The target is a phage antirepressor KilAC domain-containing protein from Alistipes putredinis.

Target sequence: MVVKENDSPEIIMARALQIANETIERSKQRVQILEGENSHLQEQNRILAPKAQYTDEVLQSTSTYTLTQIAHDLGLRSVHALTRILMEKKMLYRQSGQWQPTAKVADKGYFDTRTAKFVKSDNTIGTSMTTVITESGRQFLHSLIGKEVSL

Starting minibinder sequence: SLLDYLDIALIVLIAIGATKKQIKRIKKLIKKIRKNEETEKDEDEFYELGDEAFRASGAPDEDLDQFTNQLSDFFELLARERKLAAAQ

Predicted complex (target, then binder):
């Protein structure tokens, strides 16, 4: 990775995260080949959605919470602790680098999506969708997880 | 190689302003991971240090989520890669 000394910390962080993603994806494909998995399972083109010029103001009009906010509201020491619990309870799964609700909870209104902006490796602005939790989801998770879970 | 991710993760933590104490602890964890000596508690500590550093920096929560997801993918792939190597 090449870091220019005049880049802001935000740009350096964004570039590092993008390169990390590329490193992970290359390794994932190589591991799948070595395991004998069909490469046909790879995602369609990395371009997931049209480059619509969505704005953030449309998505900020509701009471939604990040996974990080909910993890800390529940007293968990990391957002990973939350997502591990939700995977174990069959409420979330990962697909294409994104958290997705399972069929059991998809129609409950607990989850939504939020658009986020990031700096691509070519220094242009990209957008991505991230899964967030609604107020009803927050209340449900507090009811479900607010009791301590022994491991 | 997949282990190159560890150097990139360190760069991310430095860039968001992780403290010298946090960076020292992450470097120790990275050294254990390179030697195939990390425990599940070591992995948990990596997540917690990342969470701590990102929250202190004021970075958007979405960036912490991205970092956490990448780290999770890394540990999963590392385990799979090690299993393949051991089967040979």
């Amino acid at each position: 990775m090449v870091v220019k000394e005049n880049d802001s910390p935000e740009i350096i962080m964004a570039r590092a995260l993008q390169i990390a993603n590329e490193t992970i994806e290359r390794s994932k494909q190589r591991v799948q080949i070595l395991e004998g998995e069909n490469s046909h399972l790879q995602e369609q083109n990395r371009i997931l959605a049209p480059k619509a010029q969505y704005t953030d103001e449309v998505l900020q009009s509701t009471s939604t919470y990040t996974l990080t906010q909910i993890a800390h509201d529940l007293g968990l020491r990391s957002v990973h602790a939350l997502t591990r619990i939700l995977m174990e309870k069959k409420m979330l799964y990962r697909q294409s680098g994104q958290w997705q609700p399972t069929a059991k909870v998809a129609d409950k209104g607990y989850f939504d999506t939020r658009t986020a902006k990031f700096v691509k490796s070519d220094n242009t602005i990209g957008t991505s969708m991230t899964t967030v939790i609604t107020e009803s989801g927050r209340q449900f998770l507090h009811s479900l997880i607010g009791k301590e879970v022994s491991l | 190689s997949l282990l190159d991710y560890l150097d990139i993760a360190l760069i991310v933590l430095i860039a968001i302003g992780a403290t010298k104490k946090q960076i020292k602890r992450i470097k120790k964890l990275i050294k254990k991971i390179r030697k195939n000596e990390e425990t599940e508690k070591d992995e948990d500590e990596f997540y917690e240090l990342g969470d701590e550093a990102f929250r202190a920096s004021g970075a958007p929560d979405e960036d912490l989520d991205q970092f956490t997801n990448q780290l999770s993918d890394f540990f999963e792939l590392l385990a799979r890669e090690r299993k393949l190597a051991a089967a040979q």

All structures and changes in binding described here were predicted by computation, not measured.

L2F with N69E was predicted to make binding no different. In the binder's first helix, F2 gave up the leucine's contact with target S27 and only grazed target P9 and M13. In the fourth helix, E69 kept a hydrogen bond to target W99 and added a salt bridge to target R94. The pose also shifted, rearranging the first helix's contacts, so gains and losses may have cancelled. The starting design remained the running best.

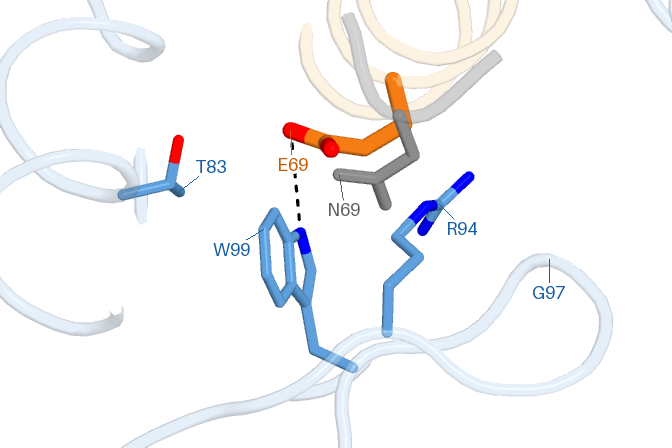
N69E near target T83, R94, G97 and W99, with the old side chain gray, the new one orange and target residues blue. Dashes in these pictures mark polar contacts in a single prediction; the text goes by what most predictions agree on, which may be fewer bonds.

With Y5L and D73S, predicted binding moved neither up nor down. L5 covered target A20 and I24 as the tyrosine had, and also reached target T23, suggesting that this patch did not require an aromatic ring. S73 replaced a salt bridge to target R94 with a hydrogen bond, while binder E76 picked up the ionic pairing. Neither mutation was kept.

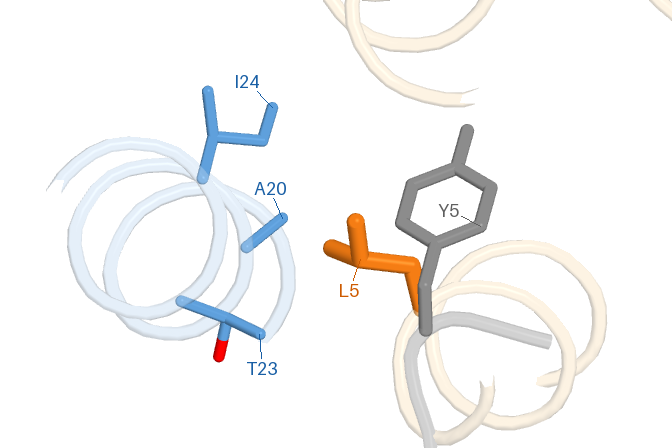
Y5L with target A20, T23 and I24.

For E48R, the model indicated impaired binding. E48, in the binder's third helix, had formed a salt bridge with target R77. The variant could not be placed reliably, so its contacts were unknown, but turning an attractive pair into neighboring positive charges was a likely cause. E48 stayed.

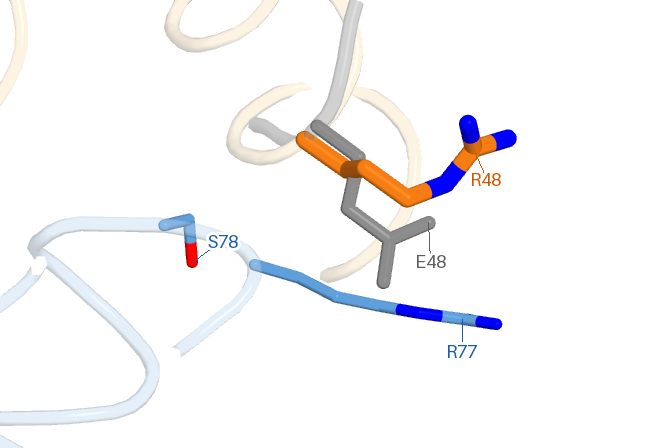
E48R with target R77 and S78.

Carrying D63Y, the binder was predicted to bind better than the running best. The aspartate, in the fourth helix, had rested against target M13. The tyrosine kept that contact, reached target F118, and hydrogen-bonded to target E10 and the backbone of target V119. A large ring with a polar tip apparently suited this mix of greasy side chains and polar groups. The variant became the running best.

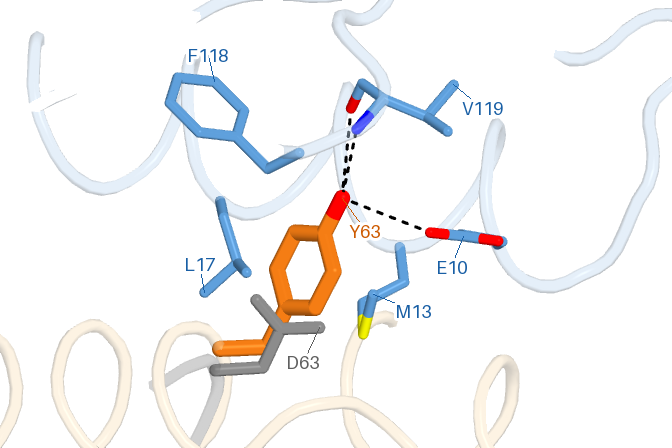
D63Y among target E10, M13, L17, F118 and V119.

V12Y with D51S left the predicted hold on the target far looser. Y12 retained the valine's contacts with target A16 and L17 and added target M13, though its bulk may have been awkward between the helices. In the third helix, D51 had hydrogen-bonded to target H72 and the backbone of target V79, whereas the shorter serine found no lasting partner. Binder R55 and D61 lost hydrogen bonds too. Either mutation could have been responsible, and both were dropped.

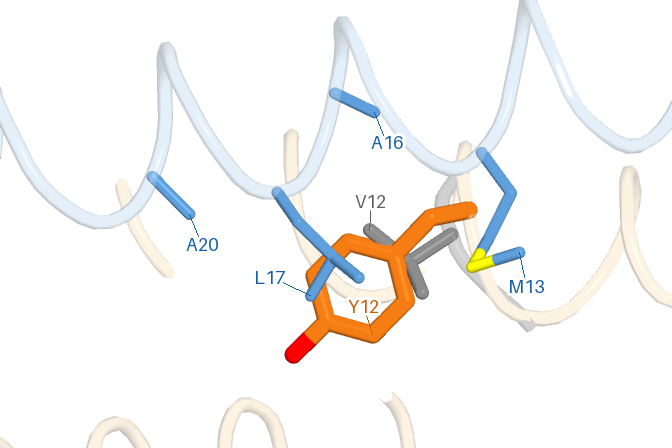
V12Y with target M13, A16, L17 and A20, the old binder overlaid on the new pose.

D51N with R80H appeared, in the prediction, to impair binding. N51 bonded to the backbone of target R77 instead of target H72 and V79. The new histidine, late in the fourth helix, still touched target V31 but reduced a salt bridge with target E35 to a hydrogen bond. Each mutation removed a charge, and either loss might have mattered. The running best stood.

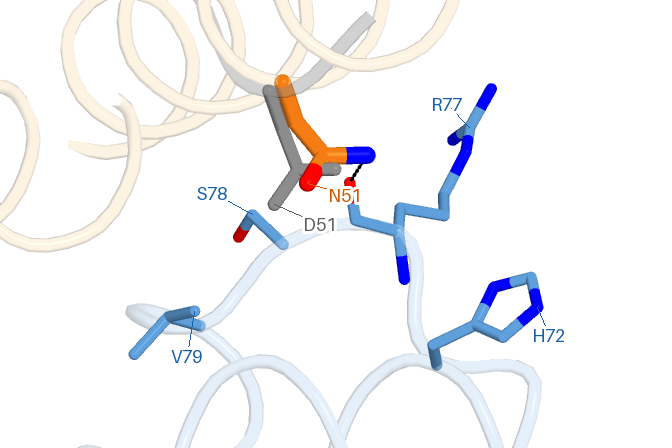
D51N with target H72, R77, S78 and V79.

V12Y with Y47T was predicted to make binding far weaker. V12 had fitted against target A16 and L17, and Y47, in the third helix, against target H80. No dependable pose emerged to show the new contacts. A second large drop involving V12Y cast suspicion on bulk at that position, though losing the Y47 ring could also have contributed. The pair was discarded.

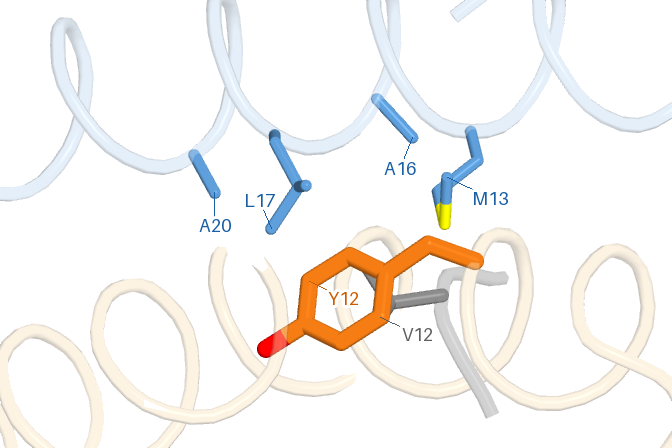
V12Y with target M13, A16, L17 and A20.

With I11V, predicted binding stayed about level. The isoleucine, in the first helix, had touched M1 at the target's N-terminus, while the smaller valine merely brushed target I12 and A16. The lost contact seemed to contribute little, and I11 was retained.

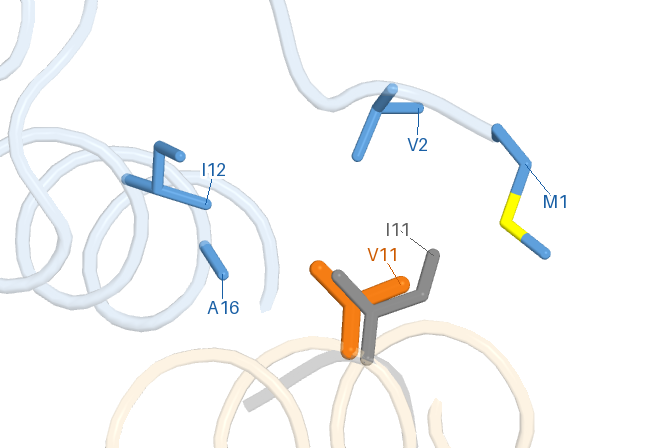
I11V with target M1, V2, I12 and A16.

For Y63A with N69Q, the model indicated impaired binding. A63 touched only target M13, giving up the tyrosine's reach to target E10, F118 and V119. Q69 kept the hydrogen bond to target W99 but lost contact with target R94. The result fitted the earlier benefit of Y63, although N69Q may have shared the blame. Neither was adopted.

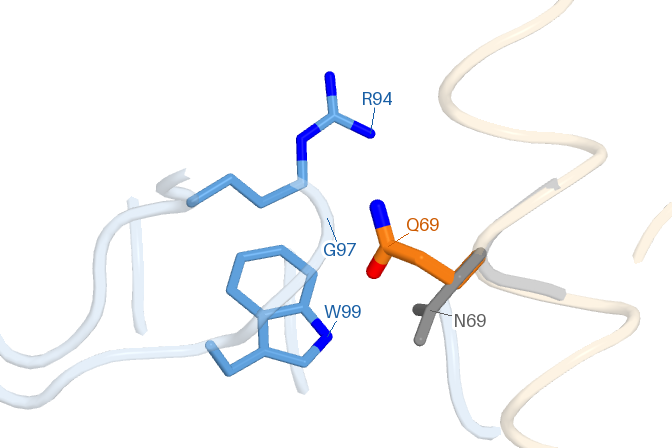
N69Q with target R94, G97 and W99.

Carrying R55H and L77Q, the binder was expected to bind less well than the running best. R55, in the third helix, had hydrogen-bonded to target H72, which the shorter histidine scarcely reached. L77, in the fourth helix, had lain across target S27, K28 and V31. Glutamine gained a hydrogen bond to target S27 but lost target V31, plausibly a poor exchange for nonpolar contact. Both mutations were set aside.

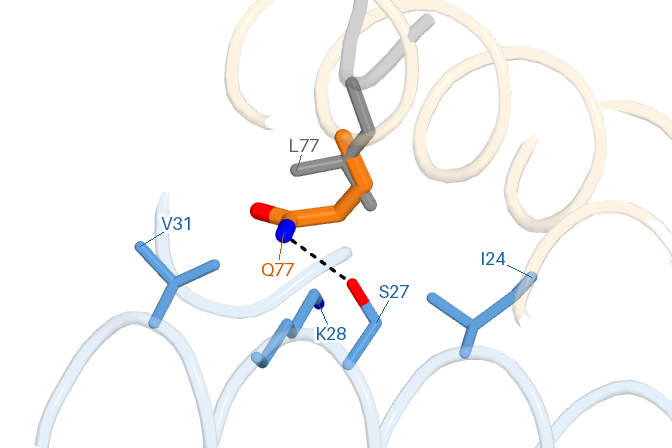
L77Q with target I24, S27, K28 and V31.

L64N with Q66M, both in the fourth helix, left the predicted hold on the target tighter. L64 had only skimmed target T68 and V79, whereas N64 hydrogen-bonded to target T68. Neighboring binder D65 also gained bonds to the backbone of target L67 and T68. M66 lost the glutamine's contact with target L17 and lay only lightly against target S128, so the added polar network seemed the likelier source of the gain. Both mutations entered the running best.

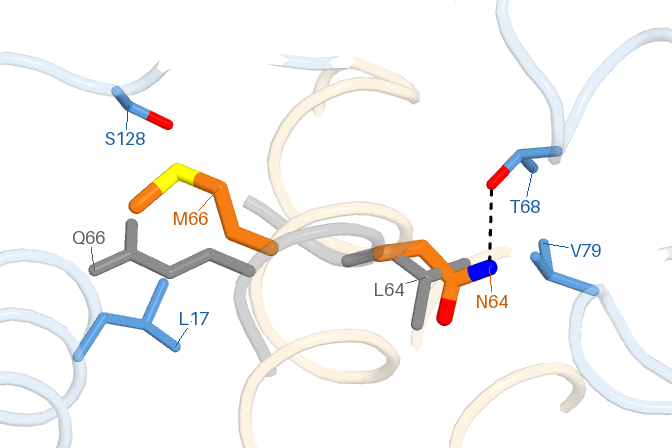
L64N and Q66M with target L17, T68, V79 and S128.

D51Q with F67V appeared to impair binding in the model. Q51 preserved the aspartate's contacts with target S78 and the backbone of target V79, and V67, in the fourth helix, still touched target L17. These contacts did not explain the decline, though the lost charge, the smaller hydrophobic side chain or a broken salt bridge between binder E40 and target R84 might have. The variant was not kept.

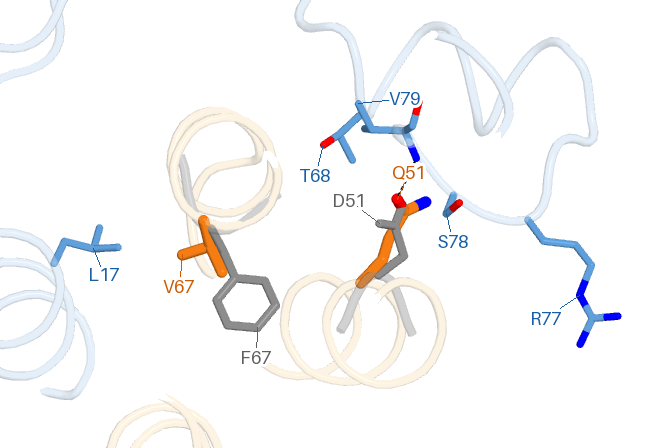
D51Q and F67V with target L17, T68, R77, S78 and V79.

D73E with E76D was predicted to make no real difference to binding. E73 kept a salt bridge to target K28 but lost the one to target R94 and approached the like-charged target E25. The shorter D76 also let go of target R94. A new hydrogen bond from binder S72 to that arginine may have partly compensated. The running best was unchanged.

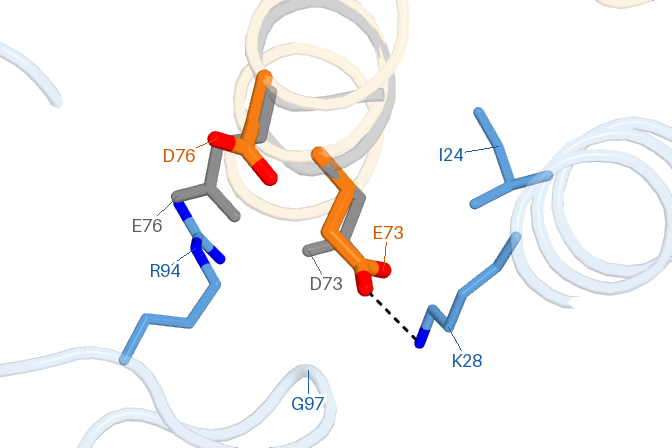
D73E and E76D with target I24, K28, R94 and G97.

With D51S and D65T, predicted binding went down. S51 again failed to engage the target, and T65 lost the aspartate's hydrogen bonds to target L67 and T68. Binder R55 and D61 lost contacts as well. The small hydroxyl side chains seemed poor substitutes for carboxylates that bonded to target backbone, though their separate effects were unknown. Both aspartates stayed.

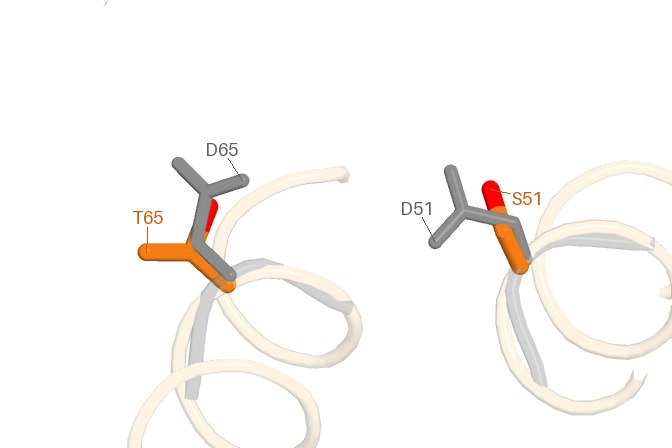
D65T and D51S, with the old binder overlaid on the new pose and no target residue near enough to draw.

For E52K, the model indicated essentially unaltered binding. Neither side chain at this third-helix position made a persistent contact with the target, which probably explained why reversing the charge mattered so little here compared with position 48. E52 was retained.

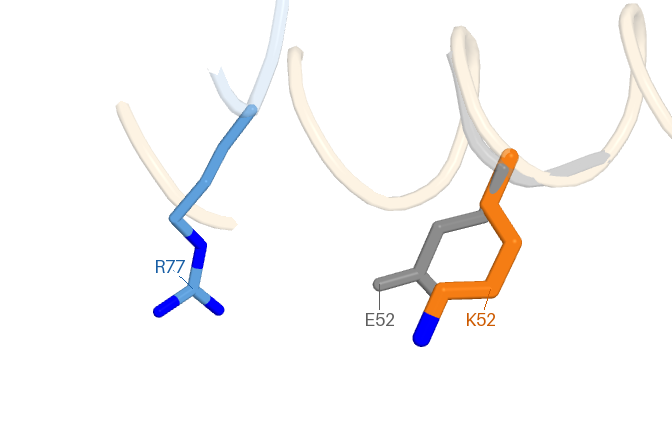
E52K with target R77.

Carrying A59R and S72E, the binder was predicted to improve on the running best. A59, in the loop before the fourth helix, had no stable contact, but arginine reached out to form a salt bridge with target E10 and lie against target M13. S72, in the fourth helix, had hardly met target H80 and R94, whereas glutamate hydrogen-bonded to target H80 and rested against target R94 and W99. Either longer side chain could have supplied the gain, and both were carried forward.

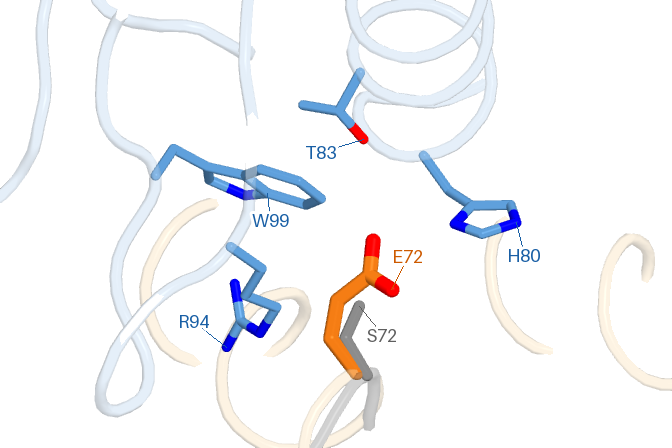
S72E with target H80, T83, R94 and W99.

M66Q left the predicted hold on the target about as it was. In the running best, M66 now touched target L17 and F118, and glutamine kept only the former. That this reversal cost so little suggested that L64N had driven the earlier paired gain. M66 stayed.

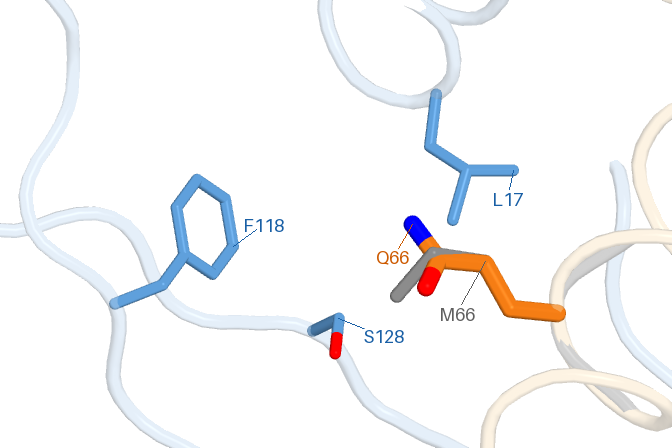
M66Q with target L17, F118 and S128.

A15Y with L84K appeared, by prediction, to impair binding. A15, in the first helix, had nestled against target I12 and M13, and the much larger tyrosine kept only target I12. Near the binder's C-terminus, lysine made only faint contact with target L34 and E35, where leucine had sat snugly, and binder R80 and E81 lost touch with target V31. Crowding at one site or reduced hydrophobic contact at the other could have explained the decline. Both were dropped.

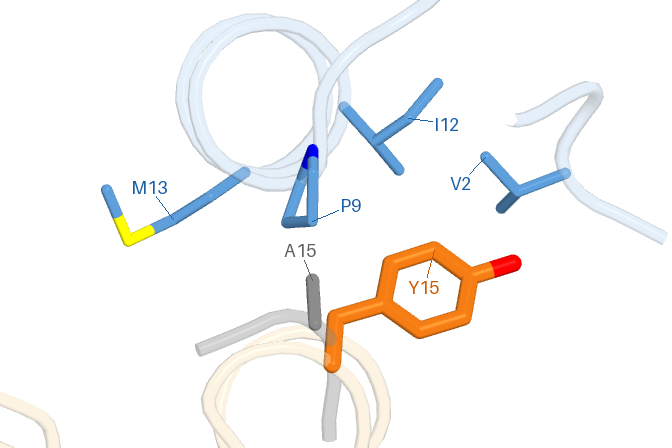
A15Y with target V2, P9, I12 and M13.

The best design overall carried A59R, D63Y, L64N, Q66M and S72E. It was predicted to bind far better than the starting design, with a confidently modelled interface.

Final sequence: SLLDYLDIALIVLIAIGATKKQIKRIKKLIKKIRKNEETEKDEDEFYELGDEAFRASGRPDEYNDMFTNQLEDFFELLARERKLAAAQ

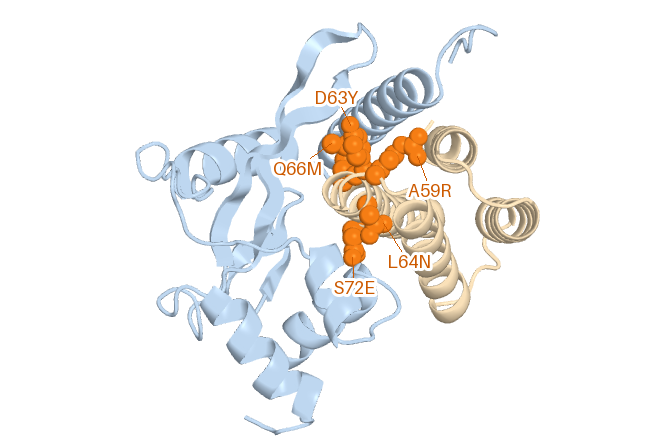
The final complex, with the target pale blue, the binder pale orange and side chains that differ from the start as orange spheres.

The predictions favored a binder that covered the target's long helix, from I12 to L34, with mostly nonpolar side chains: compact ones at binder positions 12 and 15, and leucines at 77 and 84. The clearest single gain was tyrosine at binder position 63, which in the final model lay against target M13, L17 and F118.

Elsewhere, the predictions favored matched charges and hydrogen bonds. These included binder E48 opposite target R77, binder D51 at the backbone of target V79, binder R55 at target H72, and binder N64 and D65 around target T68. Binder R59 and E72 were favored as a pair, reaching target E10 and H80. Binder positions 11, 52 and 66 tolerated the substitutions tried.

The predictions argued most directly against a positive charge at binder position 48. Variants with tyrosine at 12 or 15, any tested replacement of D51, or polar side chains at 77 or 84 also had weaker predicted binding, although each carried a second mutation that may have contributed.